A nanobody against a Sphingomonadales toxin

The starting design is a nanobody (VHH) modelled against a mostly helical face of its target, a toxin from Sphingomonadales.

Target sequence: MMQFRLRDAARRDLAEIWLTTAERWGIDQADDYVRALEDCLLRICDFPASYPNYEGCHGTFRKALSGEHLIFYRVGQQVIDVARILHNRMDVEDIL

Starting design: QVQLQESGGGLVQAGGSLRLSCAASERISSIYAMGWYRQAPGKEREFVATIFNSGSTSYADSVKGRFTISRDNAKNTVYLQMNSLKPEDTAVYYCAAFRDTETFIERYWGQGTQVTVSS

Predicted structure:
């Protein structure tokens, strides 16, 4: 079974998403939102090739939409390498 | 695993000041972020302020200009300086710590300290 791994930047993205969501909409909403992101990560692990490609500056990623965020990842041999979790309205070309 | 202990709450007249303290069981310079939340009776716990390990800060709109979050790494303590207090600030104030992990953000809470602002 595939497992996911957050790169340091993605781990920080997730923490910031929770904190900013809690600030604006409250703790319960932030918990629900991050749980949906985690559920999406688990679905990526089950079906790694089912999401569209994204061509970045540093190579090809796949992207999966969860709520207002895109999860950018690569499929490794036994791990899903999660590079970033970014708001879907961000210009990601300079980031990836 | 992170234990947090608040202190400094109490009763204060409107317009007064209090300083809350939060002692952490781990080095706060290694914790991604620490902050303060508050809960009035019958309401949800709401954001007050955050300080990140970088030193940057964030505040709820209702407290900007009146409250200041700070830390002292040598004392392993985070502070909330509350000035110009209003009756609406009456709540239990909780210290929070946020540790980022490879798979999720871990959240730790203190037991809370009561702040009561009389009109």
């Amino acid at each position: 079974m595939m497992q996911f791994r957050l790169r340091d930047a993605a781990r920080r993205d997730l923490a910031e998403i929770w904190l900013t969501t809690a600030e604006r909409w409250g703790i319960d909403q932030a918990d629900d939102y991050v749980r949906a992101l985690e559920d999406c990560l688990l679905r990526i692990c089950d079906f790694p090739a089912s999401y569209p490609n994204y061509e970045g500056c540093h190579g090809t990623f796949r992207k999966a939409l969860s709520g207002e965020h895109l999860i950018f990842y690569r499929v490794g041999q036994q791990v899903i390498d999660v590079a970033r979790i970014l708001h879907n309205r961000m210009d990601v070309e300079d980031i990836l | 695993q992170v234990q947090l202990q608040e202190s400094g709450g109490g009763l204060v007249q409107a317009g007064g000041s209090l300083r809350l303290s939060c002692a952490a069981s781990e080095r706060i310079s290694s914790i991604y972020a620490m902050g303060w939340y508050r809960q009035a009776p019958g309401k949800e716990r709401e954001f007050v302020a955050t300080i990140f390990n970088s030193g940057s800060t964030s505040y709820a709109d209702s407290v900007k200009g009146r409250f200041t979050i700070s830390r002292d790494n040598a004392k392993n303590t985070v502070y909330l300086q509350m000035n110009s207090l209003k009756p609406e600030d009456t709540a239990v104030y909780y210290c929070a710590a946020f540790r980022d992990t490879e798979t999720f953000i871990e959240r730790y809470w203190g037991q809370g300290t009561q702040v009561t602002v009389s009109s």

All structures and outcomes here are computed, not measured, with binding predicted from how a model scores the interface. Numbering runs sequentially along each chain and follows no antibody scheme.

The binder's CDR3 loop lays F98 against target W18 and L19, and I105 against A15 and W18. Its D100 forms salt bridges with target R11 and R12, and its R107 with target D31. Y32 in CDR1 and F52 in CDR2 also meet target L19, while framework residues Y37, R45 and W109 gather around target I27. Each trial edits the working design, meaning the best binder so far, and is compared with it.

Trial 1. D100I leaves predicted binding about the same. This CDR3 position gives up its salt bridges to target R11 and R12, but isoleucine still rests against R11 and adds A15. The nonpolar contact may offset the lost charge pairing. The edit is not kept.

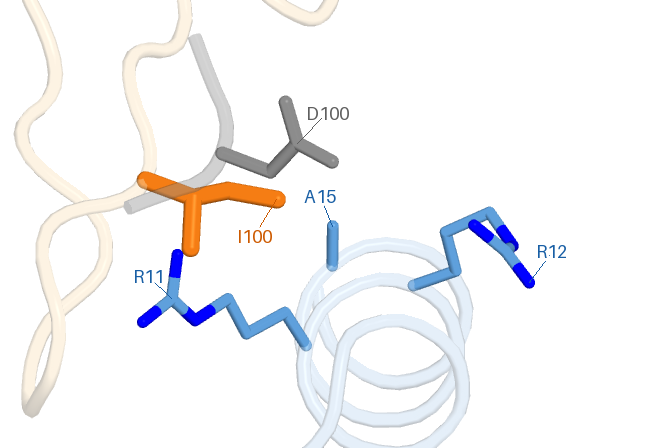
D100I near target R11, R12 and A15, with the old side chain gray, the new one orange and target residues blue. Throughout, dashed lines are the polar contacts of just the one model drawn; only those that persist from model to model count as bonds in the text.

Trial 2. A33V is predicted to diminish binding. The CDR1 alanine only grazes target L19, and the valine variant cannot be placed reliably. A branched side chain may need more room than this spot offers, and A33 stays.

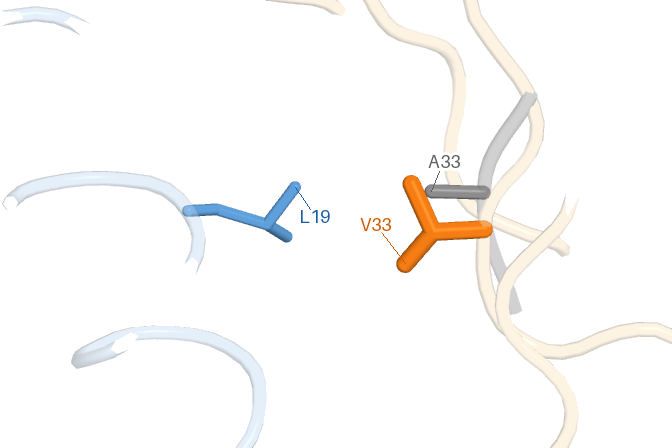
A33V beside target L19.

Trial 3. F98E is far inferior by the score. Phenylalanine covers target W18 and L19, whereas glutamate yields no dependable model of the complex. Burying a charge against these hydrophobic side chains is probably costly.

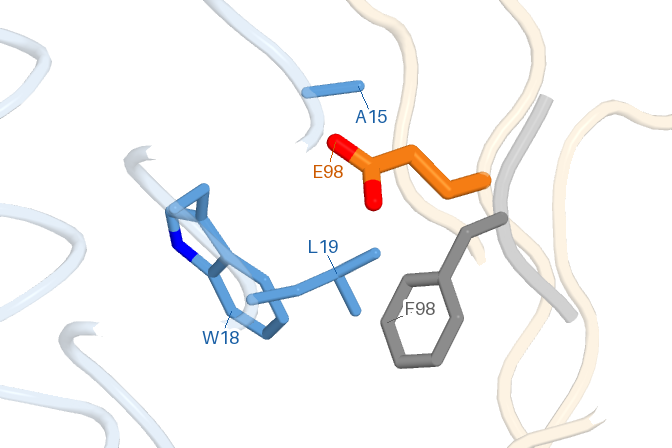
F98E with target A15, W18 and L19.

Trial 4. With D100Q, the design is inferior by the score. Glutamine cannot keep the salt bridges to target R11 and R12, and the binder's placement becomes uncertain. Isoleucine also lacks the charge yet is tolerated, so glutamine may offer too little nonpolar contact in return.

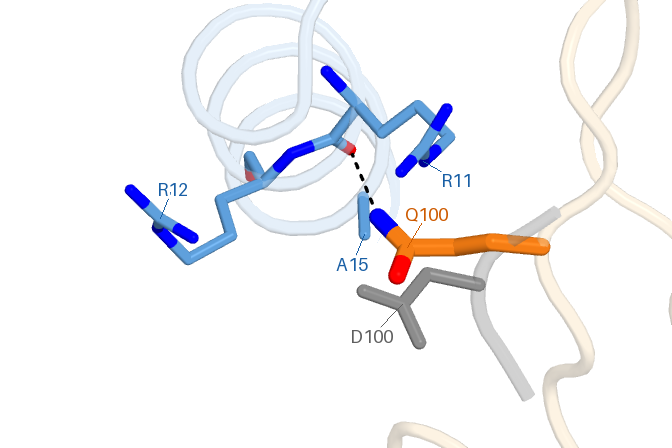
D100Q with target R11, R12 and A15.

Trial 5. E102D makes little difference to the score. In CDR3, glutamate only brushes target R5, L6 and R11, while aspartate forms a salt bridge with R11 and a backbone-to-backbone hydrogen bond with L6. The contacts do not explain why these bonds bring no gain. E102 remains.

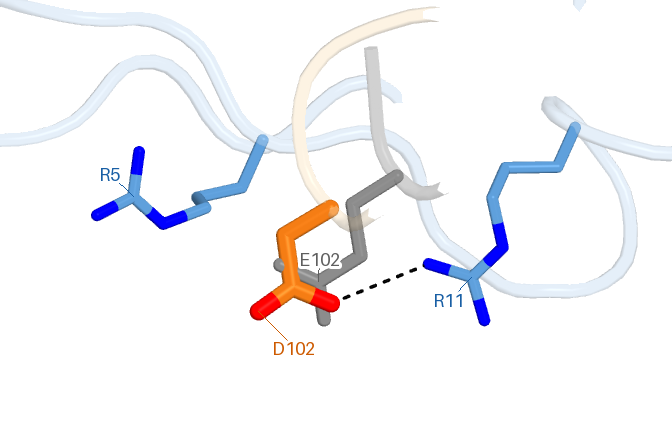
E102D near target R5 and R11.

Trial 6. F52L is predicted to boost binding and enters the working design. The CDR2 phenylalanine lies against target L19, which leucine hardly reaches, and binder R45 loses contact with target I27. These losses do not explain the gain, though a smaller side chain may let its neighbours settle better.

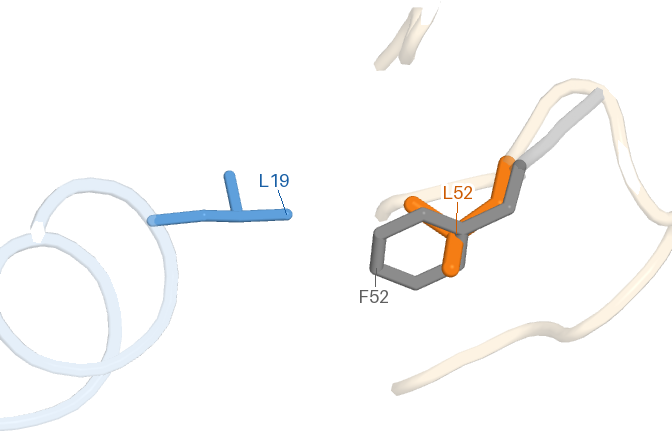
F52L beside target L19.

Trial 7. T101D is inferior by the score. In CDR3, a glancing contact with target R11 becomes a hydrogen bond involving the backbone, and binder R45, F104 and I105 gain contacts with target I27, E38 and L14, respectively. However, binder T50 loses its hydrogen bond to target E23, and I105 leaves target W18. Those losses may outweigh the additions.

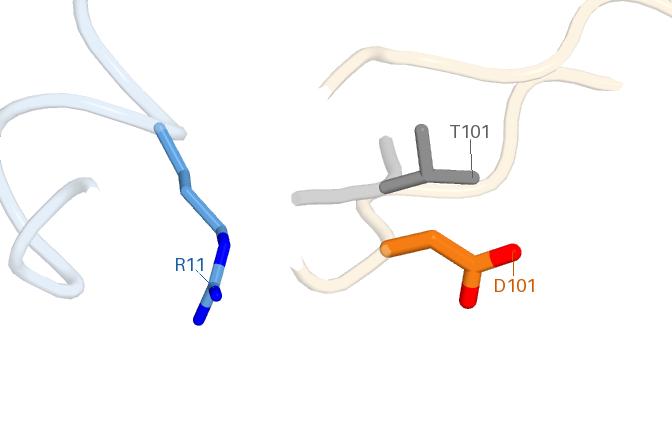
T101D next to target R11.

Trial 8. L52Y+F98N is predicted to diminish binding. Tyrosine meets target L19 and hydrogen bonds to E16, while asparagine keeps target W18 but loses L19. Despite gains elsewhere, binder T50 and I105 again lose target E23 and W18. A polar residue on the hydrophobic patch is a plausible cause, but the two edits cannot be separated.

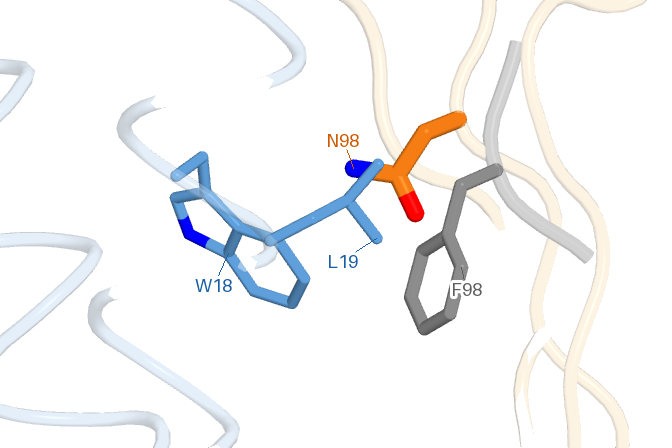
F98N with target W18 and L19.

Trial 9. T50D+I105E is predicted to diminish binding sharply. In the working design, T50 of CDR2 touches target L19 and hydrogen bonds to E23, and binder I105 covers target A15 and W18. The variant has no trustworthy placement. Aspartate may repel E23, and glutamate may bury a charge, so either could be responsible.

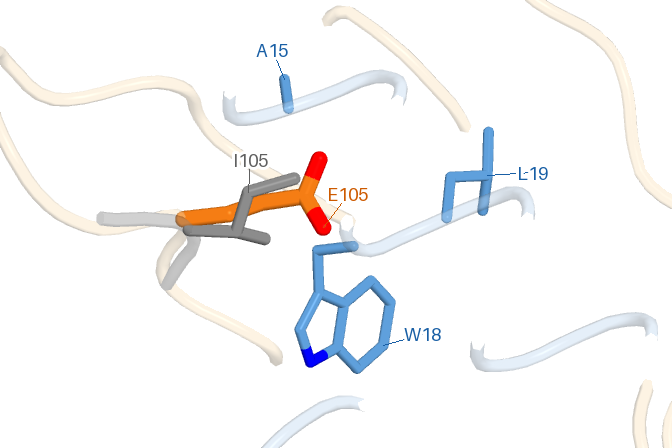
I105E laid onto the earlier design's pose, with target A15, W18 and L19.

Trial 10. By the score, F98Y is far inferior. It adds just a hydroxyl to the ring lying on target W18 and L19, yet the model no longer positions the binder with confidence. The site may tolerate neither extra length nor polarity.

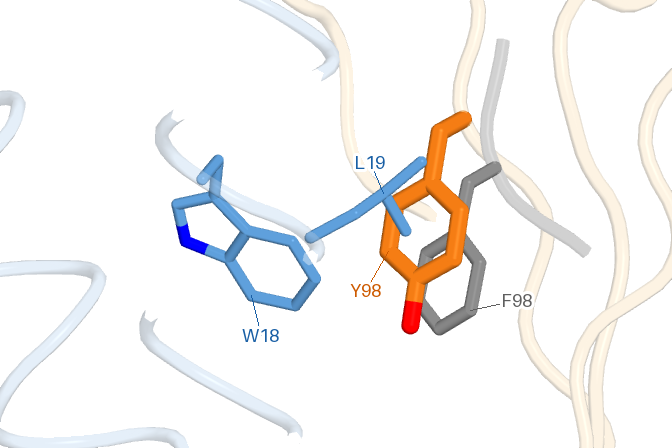
F98Y beside target W18 and L19.

Trial 11. F98K+D100G greatly diminishes predicted binding. The edits remove both the ring on target W18 and L19 and the salt bridge to target R11, and no reliable complex emerges. A buried lysine, a more flexible loop or both could be to blame.

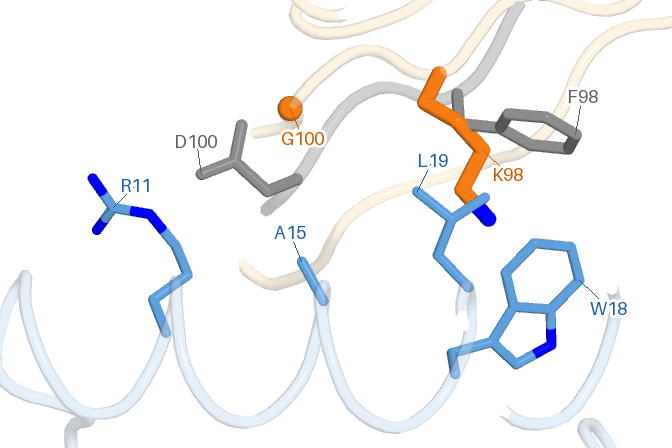
F98K+D100G laid onto the earlier design's pose, with target R11, A15, W18 and L19.

Trial 12. F98L+T103K is far superior by the score, and both edits join F52L in the working design. Leucine sits on target A15 and W18, where phenylalanine meets W18 and L19. Further along CDR3, lysine trades threonine's contact with target F4 for a hydrogen bond to Q3. Binder D100 gains a backbone hydrogen bond to target R11, and binder E102 and R45 settle against target R5 and I27, respectively. A compact hydrophobe may seat the loop better while lysine reaches the target's strand, but neither edit can be credited alone.

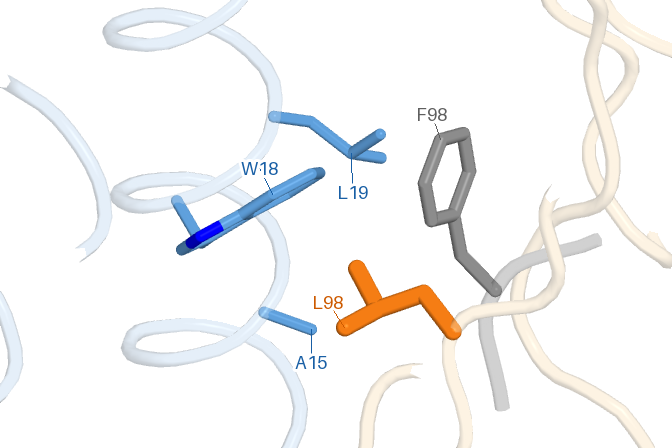
F98L with target A15, W18 and L19.

Trial 13. T101D, made in the new working design, is predicted to diminish binding greatly. Both side chains only skim target L6 and R11. Although binder K103 gains contact with target F4, D100 loses its backbone hydrogen bond to target R11, and binder F104 lifts off target L14 and V34. As in trial 7, aspartate seems to act by disturbing other contacts.

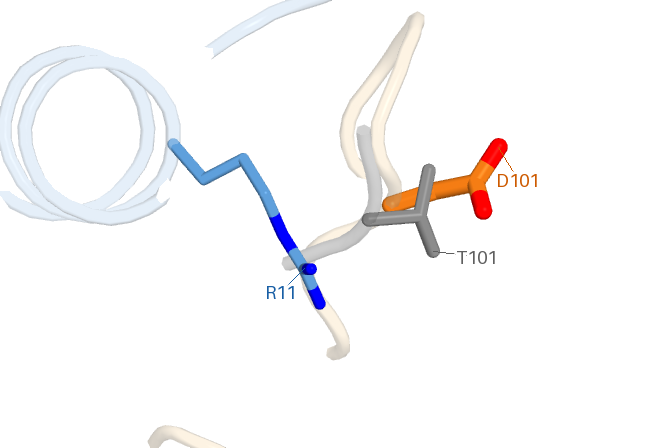
T101D beside target R11.

Trial 14. L98I is about level by the score. Isoleucine keeps target A15 and W18 and adds L19, and binder Y32 and Y37 gain contacts too. Meanwhile, binder T50 and S58 lose their hydrogen bonds to target E23. The changes may cancel, and L98 stays.

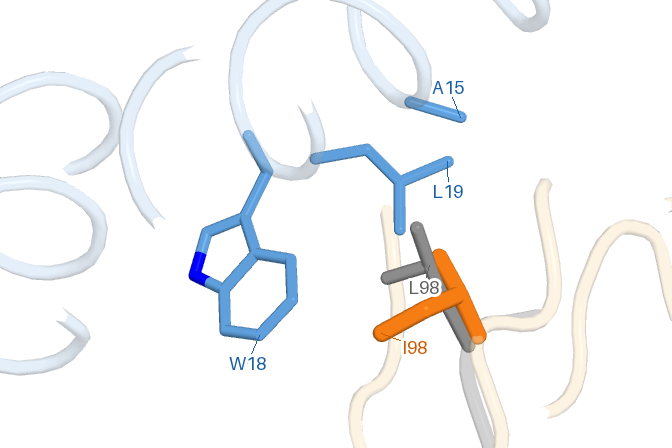
L98I with target A15, W18 and L19.

Trial 15. L98W+T101F is markedly inferior by the score. Tryptophan meets target W18 and L19 but loses A15, and phenylalanine scarcely reaches target R11. Hydrogen bonds from binder T50 and S58 to target E23 disappear, as does the backbone bond between binder D100 and R11. Added bulk at either position may shift the binder.

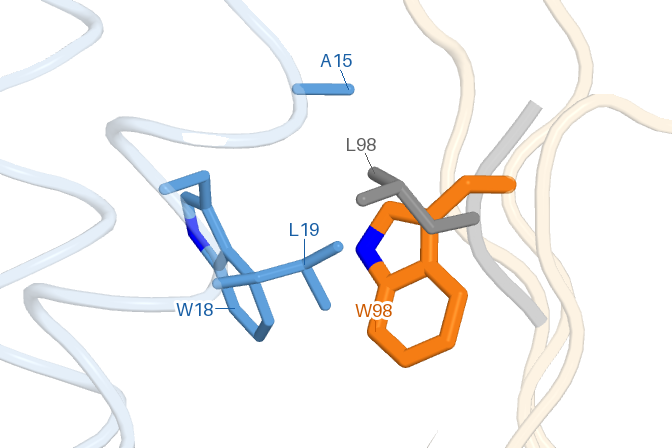
L98W near target A15, W18 and L19.

Trial 16. N53S+D100I is predicted to diminish binding steeply. Position 53 in CDR2 has no lasting target contact before or after. Isoleucine touches target R11 and A15 but forfeits the salt bridge and backbone hydrogen bond to R11, and binder T50 loses its bond to target E23. D100I is neutral in trial 1, so aspartate may matter more in the present loop, although N53S could contribute.

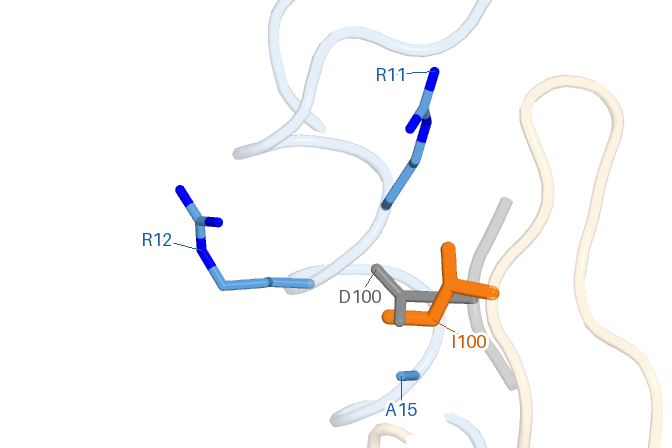
D100I with target R11, R12 and A15.

Trial 17. T101S+E102L comes out far inferior by the score. Local contacts hardly change: serine still grazes target L6 and R11, and leucine keeps the R5 contact and the backbone bond with L6. Elsewhere, some packing is gained, but binder T50 and D100 lose hydrogen bonds to target E23 and R11. These losses, or the removal of a negative charge near two target arginines, may account for the drop. Neither edit is isolated.

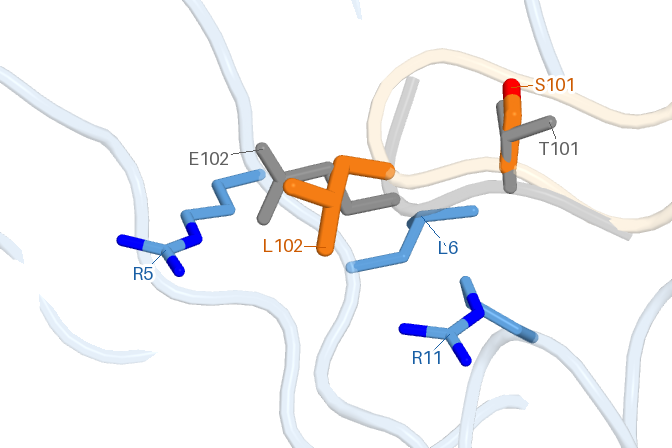
T101S+E102L with target R5, L6 and R11.

Trial 18. E102T diminishes predicted binding and is not kept. Threonine preserves the backbone hydrogen bond with target L6 but loses contact with R5. Since aspartate is tolerated in trial 5 and the leucine variant fares poorly, negative charge may be what suits this position.

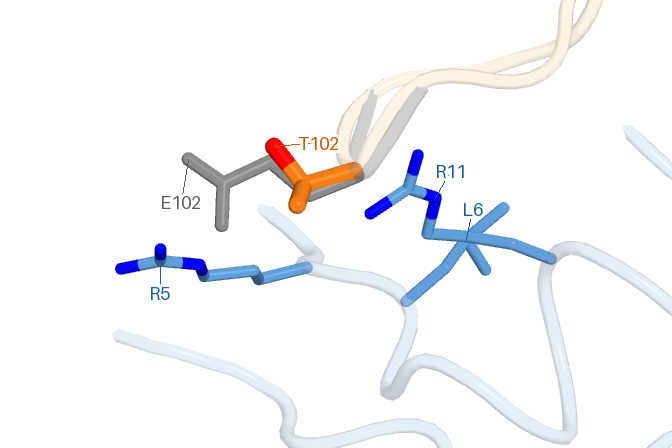
E102T near target R5, L6 and R11.

The best design overall carries F52L+F98L+T103K. It is far superior to the start by the score, and its interface is predicted with confidence.

Final design: QVQLQESGGGLVQAGGSLRLSCAASERISSIYAMGWYRQAPGKEREFVATILNSGSTSYADSVKGRFTISRDNAKNTVYLQMNSLKPEDTAVYYCAALRDTEKFIERYWGQGTQVTVSS

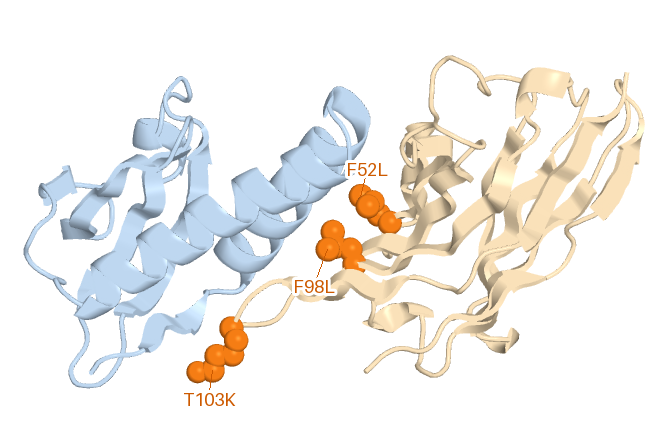
The whole final complex, with the target pale blue, the binder pale orange and side chains that differ from the start as orange spheres.

Against this target, the predictions favor a hydrophobic CDR3 core. Binder position 98 does best with leucine or isoleucine over target A15 and W18, alongside I105, while binder F104 covers target F4, L14, V34 and E38. Leucine is preferred to phenylalanine at binder position 52, and framework Y37, R45 and W109 enclose target I27.

Around that core, they favor matched polar partners: binder D100 with target R11, an acidic residue at 102 near target R5 and R11, and binder T50 and S58 with target E23. Binder R107 pairs with target D31 and binder K103 with target Q3, though neither is tested alone. The predictions argue against charged, polar or larger aromatic residues at 98, valine at 33, glutamine at 100, aspartate at 101, and acids placed together at 50 and 105. They also caution that an added contact need not help, particularly when the rest of the interface shifts to accommodate it.